# Reshaping an antibody against the copper chaperone CopZ

The target is CopZ from Aquabacterium commune, a copper chaperone, and the sequence used may cover just one domain.

Target sequence: MLTLDSDMVSRFTVRNLHMNTHPKALAMNAPTQLTTHELQVKGMSCQHCVKAVTQAVLALDAQAQVGVDLPSGQVSVQTQLSREATAAAIADEGYTVVNP

Starting antibody Fv: VH: DVQLQESGPSLVKPSQTLSLTCSVTGDVISVRALSWIRKFPGNRLEYMGYVDASDDAYYNPSLKSRISITRDTSKNQYYLDLNSVTTEDTATYYCANRSYPYWGQGTLVTVSA VL: DIVLTQSPATLSVTPGNSVSLSCRASQSVESLLHWYQQKSHESPRLLIKYATHLESGIPSRFSGSGSGTDFTLSINSVETEDFGMYFCQQKYSSSQTFGGGTKLEIK

The site spans two helices, one bearing Ala59 and Leu60 and the other Glu84, Ala85, Ala88, Ala91, Asp92 and Glu93. Neighboring loops contribute Lys42, Gly43, Ser82, Gly94, Tyr95 and Thr96.

All structures and binding outcomes here are computed, and none has been tested experimentally. HC and LC mark the antibody's heavy and light chains, each numbered sequentially. Every variant is built on and compared with the template, the best design so far.

## HC Asp52Tyr

Problem: HC Asp52, in CDR-H2, lies against target Gly94 and hydrogen-bonds to target Thr96. What does an aromatic ring do here?

Solution: The variant ranks about level, so the template stays. Tyrosine loses the hydrogen bond but covers target Gly94, Tyr95 and Thr96, which may compensate.

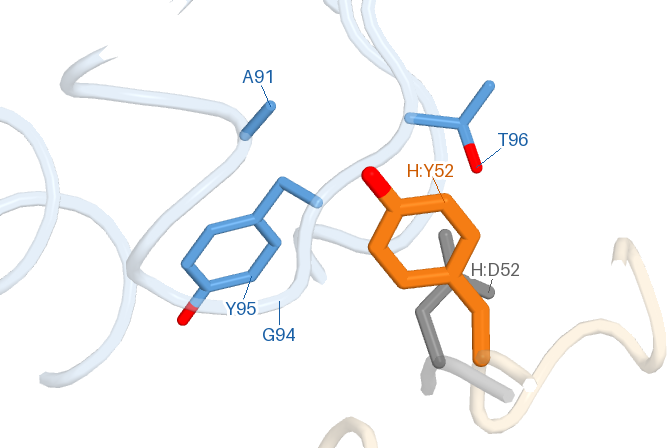
HC Asp52Tyr beside target Ala91, Gly94, Tyr95 and Thr96, with the old side chain gray, the new one orange and the target blue. Each close-up shows one of several predicted models, with close polar atoms joined by dashes; the discussion ignores those that don't recur across predictions.

## HC Ala53Gly

Problem: HC Ala53, in CDR-H2, forms a backbone-to-backbone hydrogen bond with target Gly94. What follows from removing its methyl group?

Solution: Predicted binding is essentially unchanged, and the edit is dropped. Glycine makes no lasting contact, but HC Ala33 now meets target Gly94, perhaps offsetting the loss.

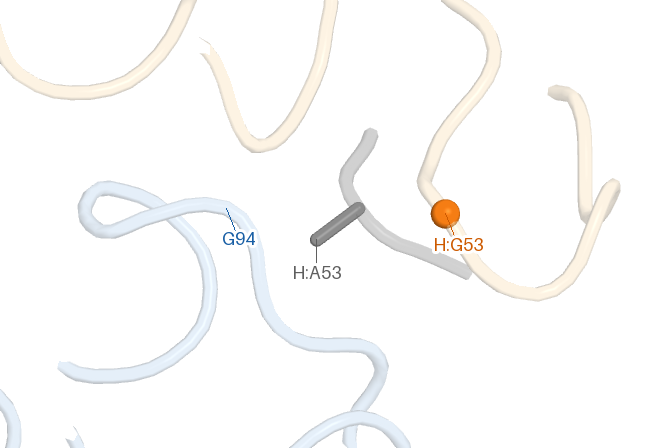
HC Ala53Gly near target Gly94.

## HC Ser54Ile

Problem: HC Ser54, in CDR-H2, only grazes target Lys42, Gly43 and Thr96. How does a larger, hydrophobic residue fare?

Solution: The calculation disfavors it, and the template stays. Isoleucine presses against target Lys42 and Thr96, while HC Asp56 loses its salt bridge and hydrogen bond to them. The added bulk probably crowds its neighbor out.

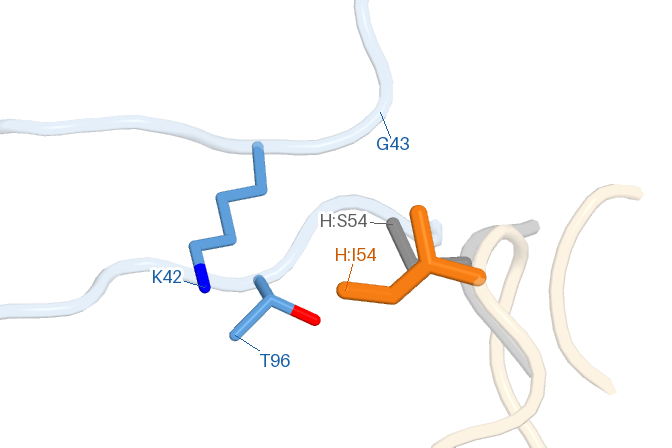
HC Ser54Ile with target Lys42, Gly43 and Thr96.

## HC Arg98Leu

Problem: HC Arg98, in CDR-H3, rests on target Ala91 and Asp92 and forms a salt bridge with the latter. What happens with leucine?

Solution: This variant is expected to be a weaker binder and is set aside. Leucine makes no stable contact, the antibody shifts, and HC Asp56 loses its bond to target Thr96. New contacts, including a salt bridge from LC Lys49 to target Asp92, apparently cannot replace arginine's reach and polar tip.

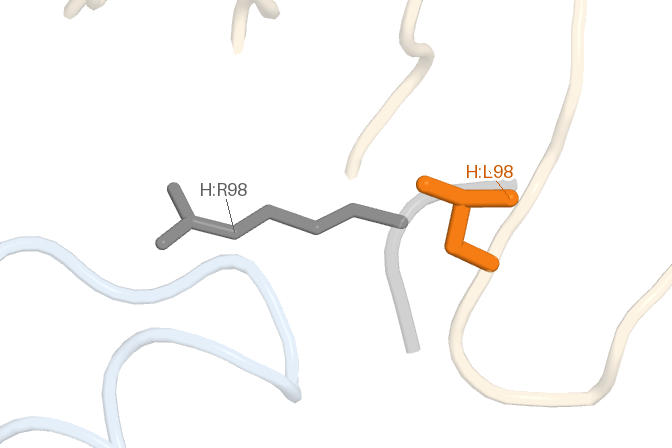
HC Arg98Leu, with the old binder overlaid on the new pose.

## LC Lys91Arg

Problem: LC Lys91, in CDR-L3, forms a salt bridge with target Asp92. Does the choice of positive residue matter?

Solution: The edit is predicted to boost binding and enters the template. Arginine keeps the bridge and also packs against target Asp92, while HC Ala33 meets target Gly94. The broad guanidinium group probably engages the carboxylate more fully than lysine's amine.

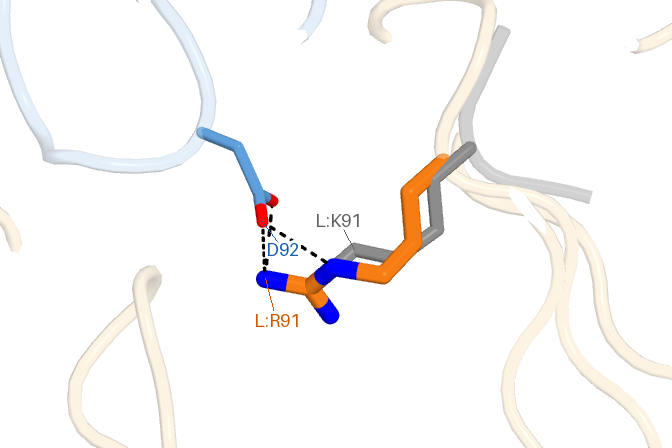
LC Lys91Arg with target Asp92.

## HC Arg32Gly

Problem: HC Arg32, in CDR-H1, forms a salt bridge with target Glu93, hydrogen-bonds to its backbone, and both touches and hydrogen-bonds to target Tyr95. What if the side chain goes?

Solution: By the model, the variant is less likely to bind, so arginine stays. Glycine holds none of these contacts, which probably explains the decline.

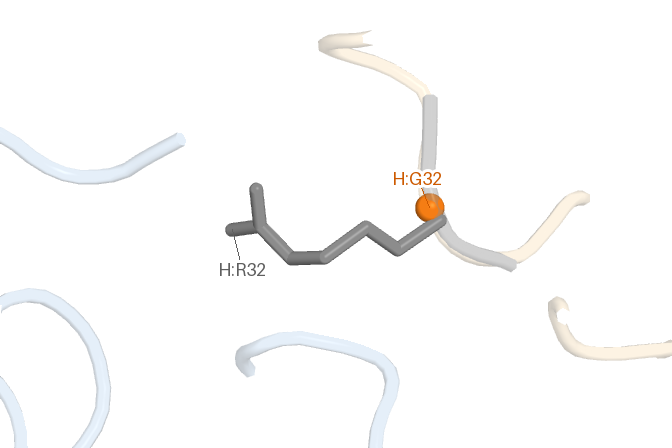
HC Arg32Gly, with the old binder superimposed on the new pose.

## HC Arg98Tyr

Problem: In the current template, HC Arg98 lies against target Ala91 and hydrogen-bonds to its backbone. How does tyrosine compare?

Solution: It ranks far lower and is discarded. The ring contacts target Ala91, Asp92 and Gly94, but the backbone bond disappears, as does the bond from HC Asp56 to target Thr96. Extra packing seems a poor substitute for a flexible, charged hydrogen-bond donor.

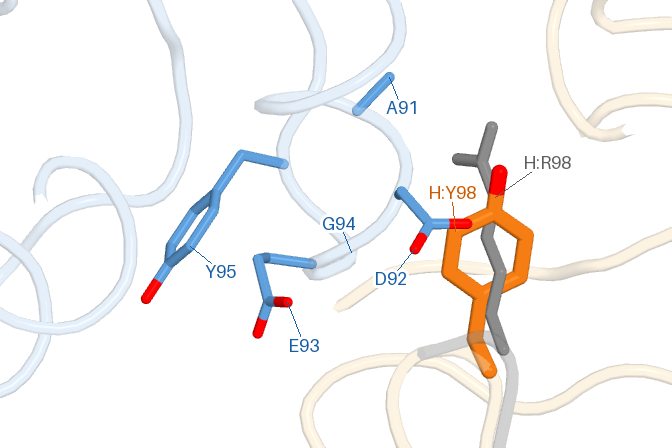
HC Arg98Tyr with target Ala91, Asp92, Glu93, Gly94 and Tyr95.

## LC Tyr50Ile

Problem: LC Tyr50, in CDR-L2, covers target Ala59 and Leu60 and hydrogen-bonds to target Asp92. What changes with isoleucine?

Solution: The edit is predicted to diminish binding and is not kept. Isoleucine still meets target Ala59 and Leu60 but has no hydroxyl for Asp92, and LC Leu32 loses touch with target Ala88. Tyrosine likely suits this spot because it reaches both helices.

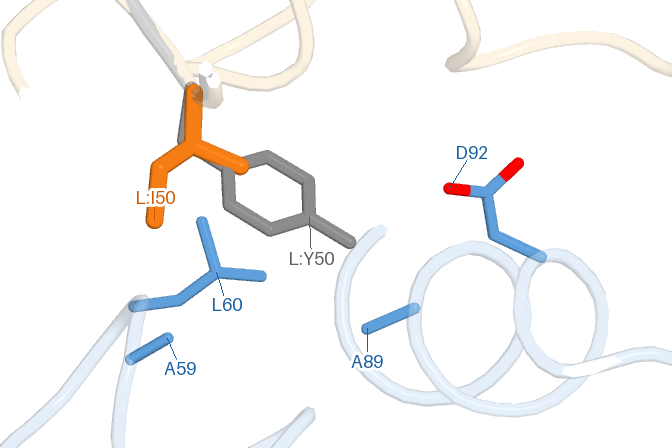
LC Tyr50Ile with target Ala59, Leu60, Ala89 and Asp92.

## LC Tyr92Asn

Problem: LC Tyr92, in CDR-L3, sits against target Glu84 and Ala85. What does a small polar residue do here?

Solution: The variant ranks lower, leaving the template unchanged. Asparagine merely brushes target Glu84, suggesting that it offers too little nonpolar surface for this patch.

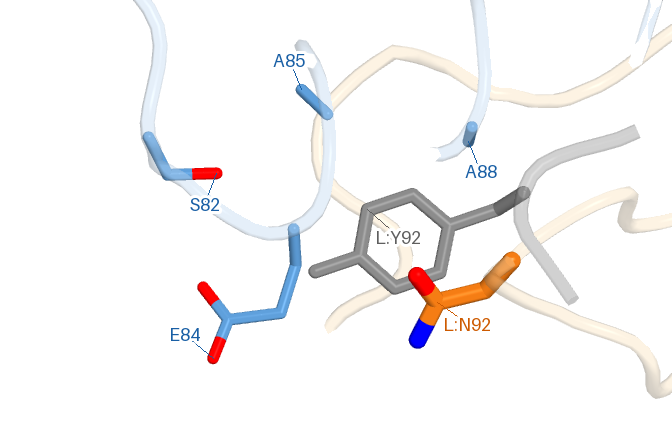
LC Tyr92Asn with target Ser82, Glu84, Ala85 and Ala88.

## HC Arg98Trp

Problem: HC Arg98 touches target Ala91 and bonds to its backbone. How does tryptophan fare in its place?

Solution: The calculation strongly disfavors it, and arginine remains. The complex cannot be placed reliably, so specific contacts cannot explain the result. Together with leucine and tyrosine, it suggests that hydrophobic bulk cannot stand in for arginine.

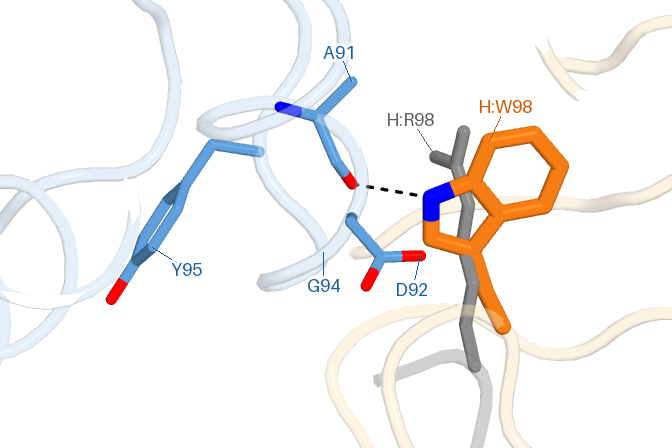
HC Arg98Trp with target Ala91, Asp92, Gly94 and Tyr95.

## HC Ala57Thr

Problem: HC Ala57, in CDR-H2, has no persistent target contact. What does threonine change?

Solution: The ranking barely moves, and the edit is dropped. Threonine also stays clear of the target, plausibly explaining the tie, although HC Ala53 regains its backbone bond to target Gly94.

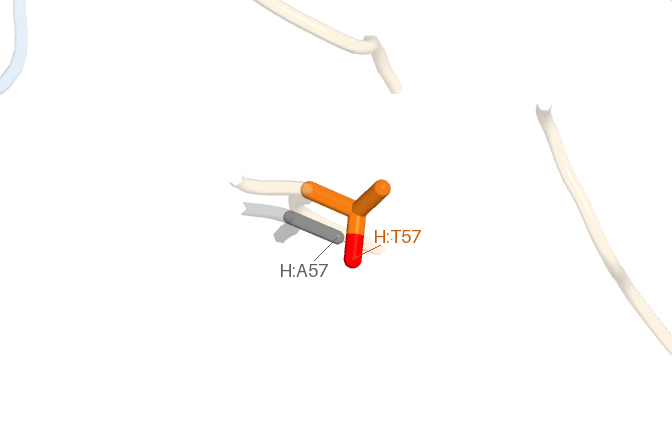
Close-up of HC Ala57Thr.

## LC Tyr92Leu

Problem: LC Tyr92 rests on target Glu84 and Ala85. How does an aliphatic side chain compare?

Solution: The model finds this variant more likely to bind, and it becomes the template. Leucine keeps both contacts, and LC Gln96 gains a hydrogen bond to target Asp92. Leucine may supply the nonpolar surface asparagine lacks while letting the loop settle better than tyrosine does.

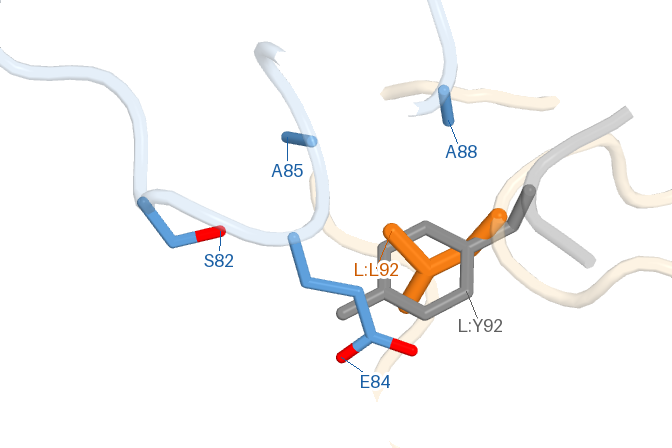
LC Tyr92Leu with target Ser82, Glu84, Ala85 and Ala88.

## HC Tyr100Ser with LC Val29Ile, Ser31Lys and His53Asn

Problem: HC Tyr100 (CDR-H3) and LC Val29 (CDR-L1) make no lasting target contact. LC Ser31 (CDR-L1) grazes target Leu60, and LC His53 (CDR-L2) hydrogen-bonds to the backbone of target Ala59. What happens when they become serine, isoleucine, lysine and asparagine, respectively?

Solution: The variant is expected to be a stronger binder, and all four edits join the template. Each new residue behaves much like its predecessor, while LC Glu30 gains a hydrogen bond to the backbone of target Ser82. The contacts explain little, and no single edit can be credited.

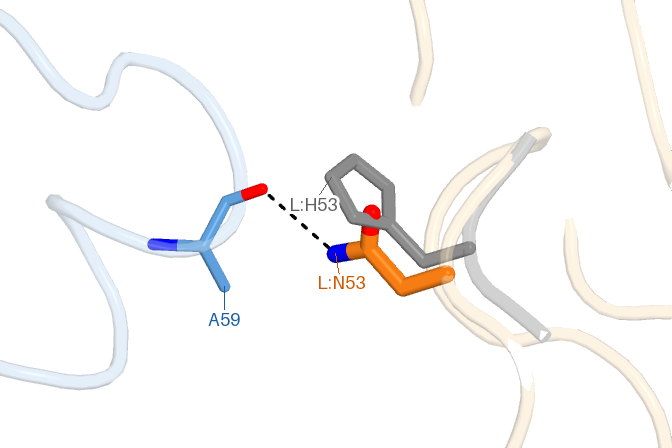
LC His53Asn with target Ala59.

## HC Ala53Ser

Problem: HC Ala53 now only brushes target Gly94. What does adding a hydroxyl do?

Solution: Predicted binding holds steady, so alanine stays. Serine makes the same faint contact, and its hydroxyl apparently finds no target partner.

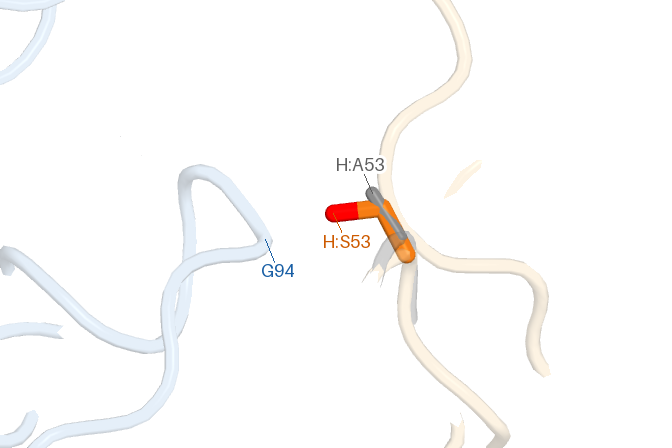
HC Ala53Ser near target Gly94.

## HC Asp56Thr

Problem: HC Asp56, in CDR-H2, forms a salt bridge with target Lys42 and both touches and hydrogen-bonds to target Thr96. What if it becomes neutral threonine?

Solution: The calculation has no clear preference, and the template stands. Threonine loses the bridge but preserves the interactions with target Thr96, suggesting that the charge is dispensable.

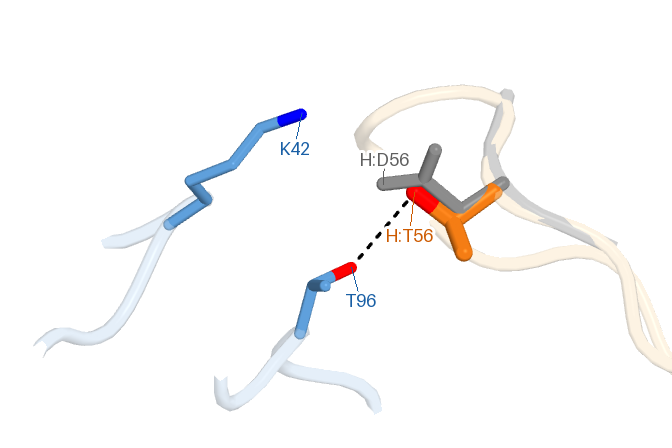
HC Asp56Thr with target Lys42 and Thr96.

## LC Leu92Ile

Problem: LC Leu92 lies against target Glu84 and Ala85. Does moving its branch point matter?

Solution: The two rank about equally, and leucine is retained. Isoleucine covers the same residues, so either aliphatic shape seems to fit.

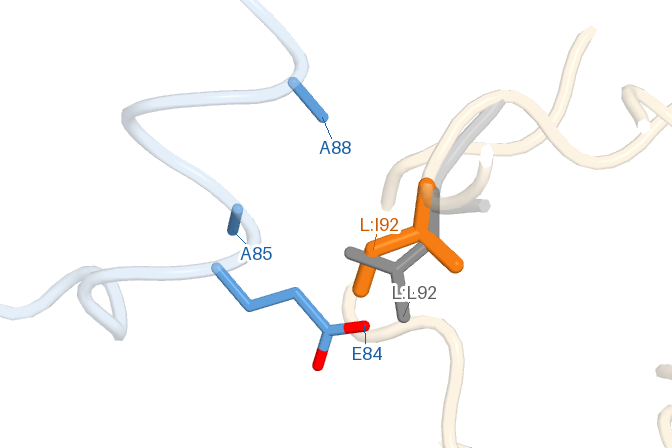
LC Leu92Ile with target Glu84, Ala85 and Ala88.

## The resulting design

The best design carries HC Tyr100Ser and LC Val29Ile, Ser31Lys, His53Asn, Lys91Arg and Tyr92Leu. It ranks far higher than the starting antibody, and its interface is predicted with confidence.

Final sequences: VH: DVQLQESGPSLVKPSQTLSLTCSVTGDVISVRALSWIRKFPGNRLEYMGYVDASDDAYYNPSLKSRISITRDTSKNQYYLDLNSVTTEDTATYYCANRSSPYWGQGTLVTVSA VL: DIVLTQSPATLSVTPGNSVSLSCRASQSIEKLLHWYQQKSHESPRLLIKYATNLESGIPSRFSGSGSGTDFTLSINSVETEDFGMYFCQQRLSSSQTFGGGTKLEIK

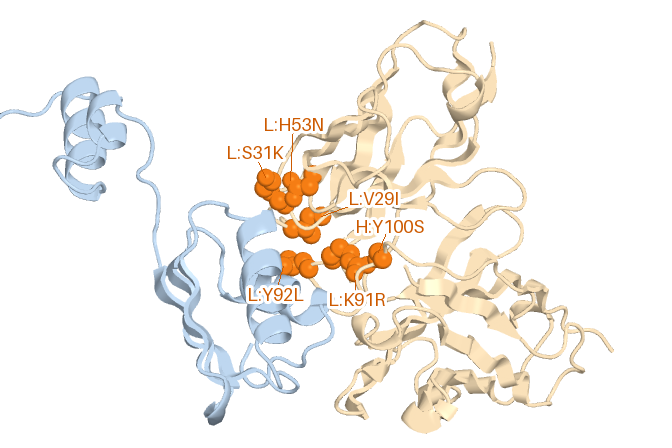
The final complex, with the target pale blue, the binder pale orange and side chains that differ from the start as orange spheres.

## What CopZ wants from a binder

The predictions favor positive charges and hydrogen-bond donors around target Ala91, Asp92 and Glu93. Arginine is preferred at HC 32, HC 98 and LC 91. LC Tyr50 links target Asp92 to the Ala59 and Leu60 patch, while HC Ser99, LC Lys49 and LC Gln96 add polar contacts to the acidic pair in the final model.

Against target Glu84 and Ala85, the calculation favors leucine or isoleucine at LC 92. HC 56 appears to need a hydrogen-bonding partner for target Thr96, with or without a charge. HC 52, 53 and 57 tolerate the edits tried, without predicted gain.

The predictions argue against hydrophobic or aromatic residues at HC 98, stripping the side chain from HC 32, hydrophobic bulk at HC 54, isoleucine at LC 50 and a small polar residue at LC 92.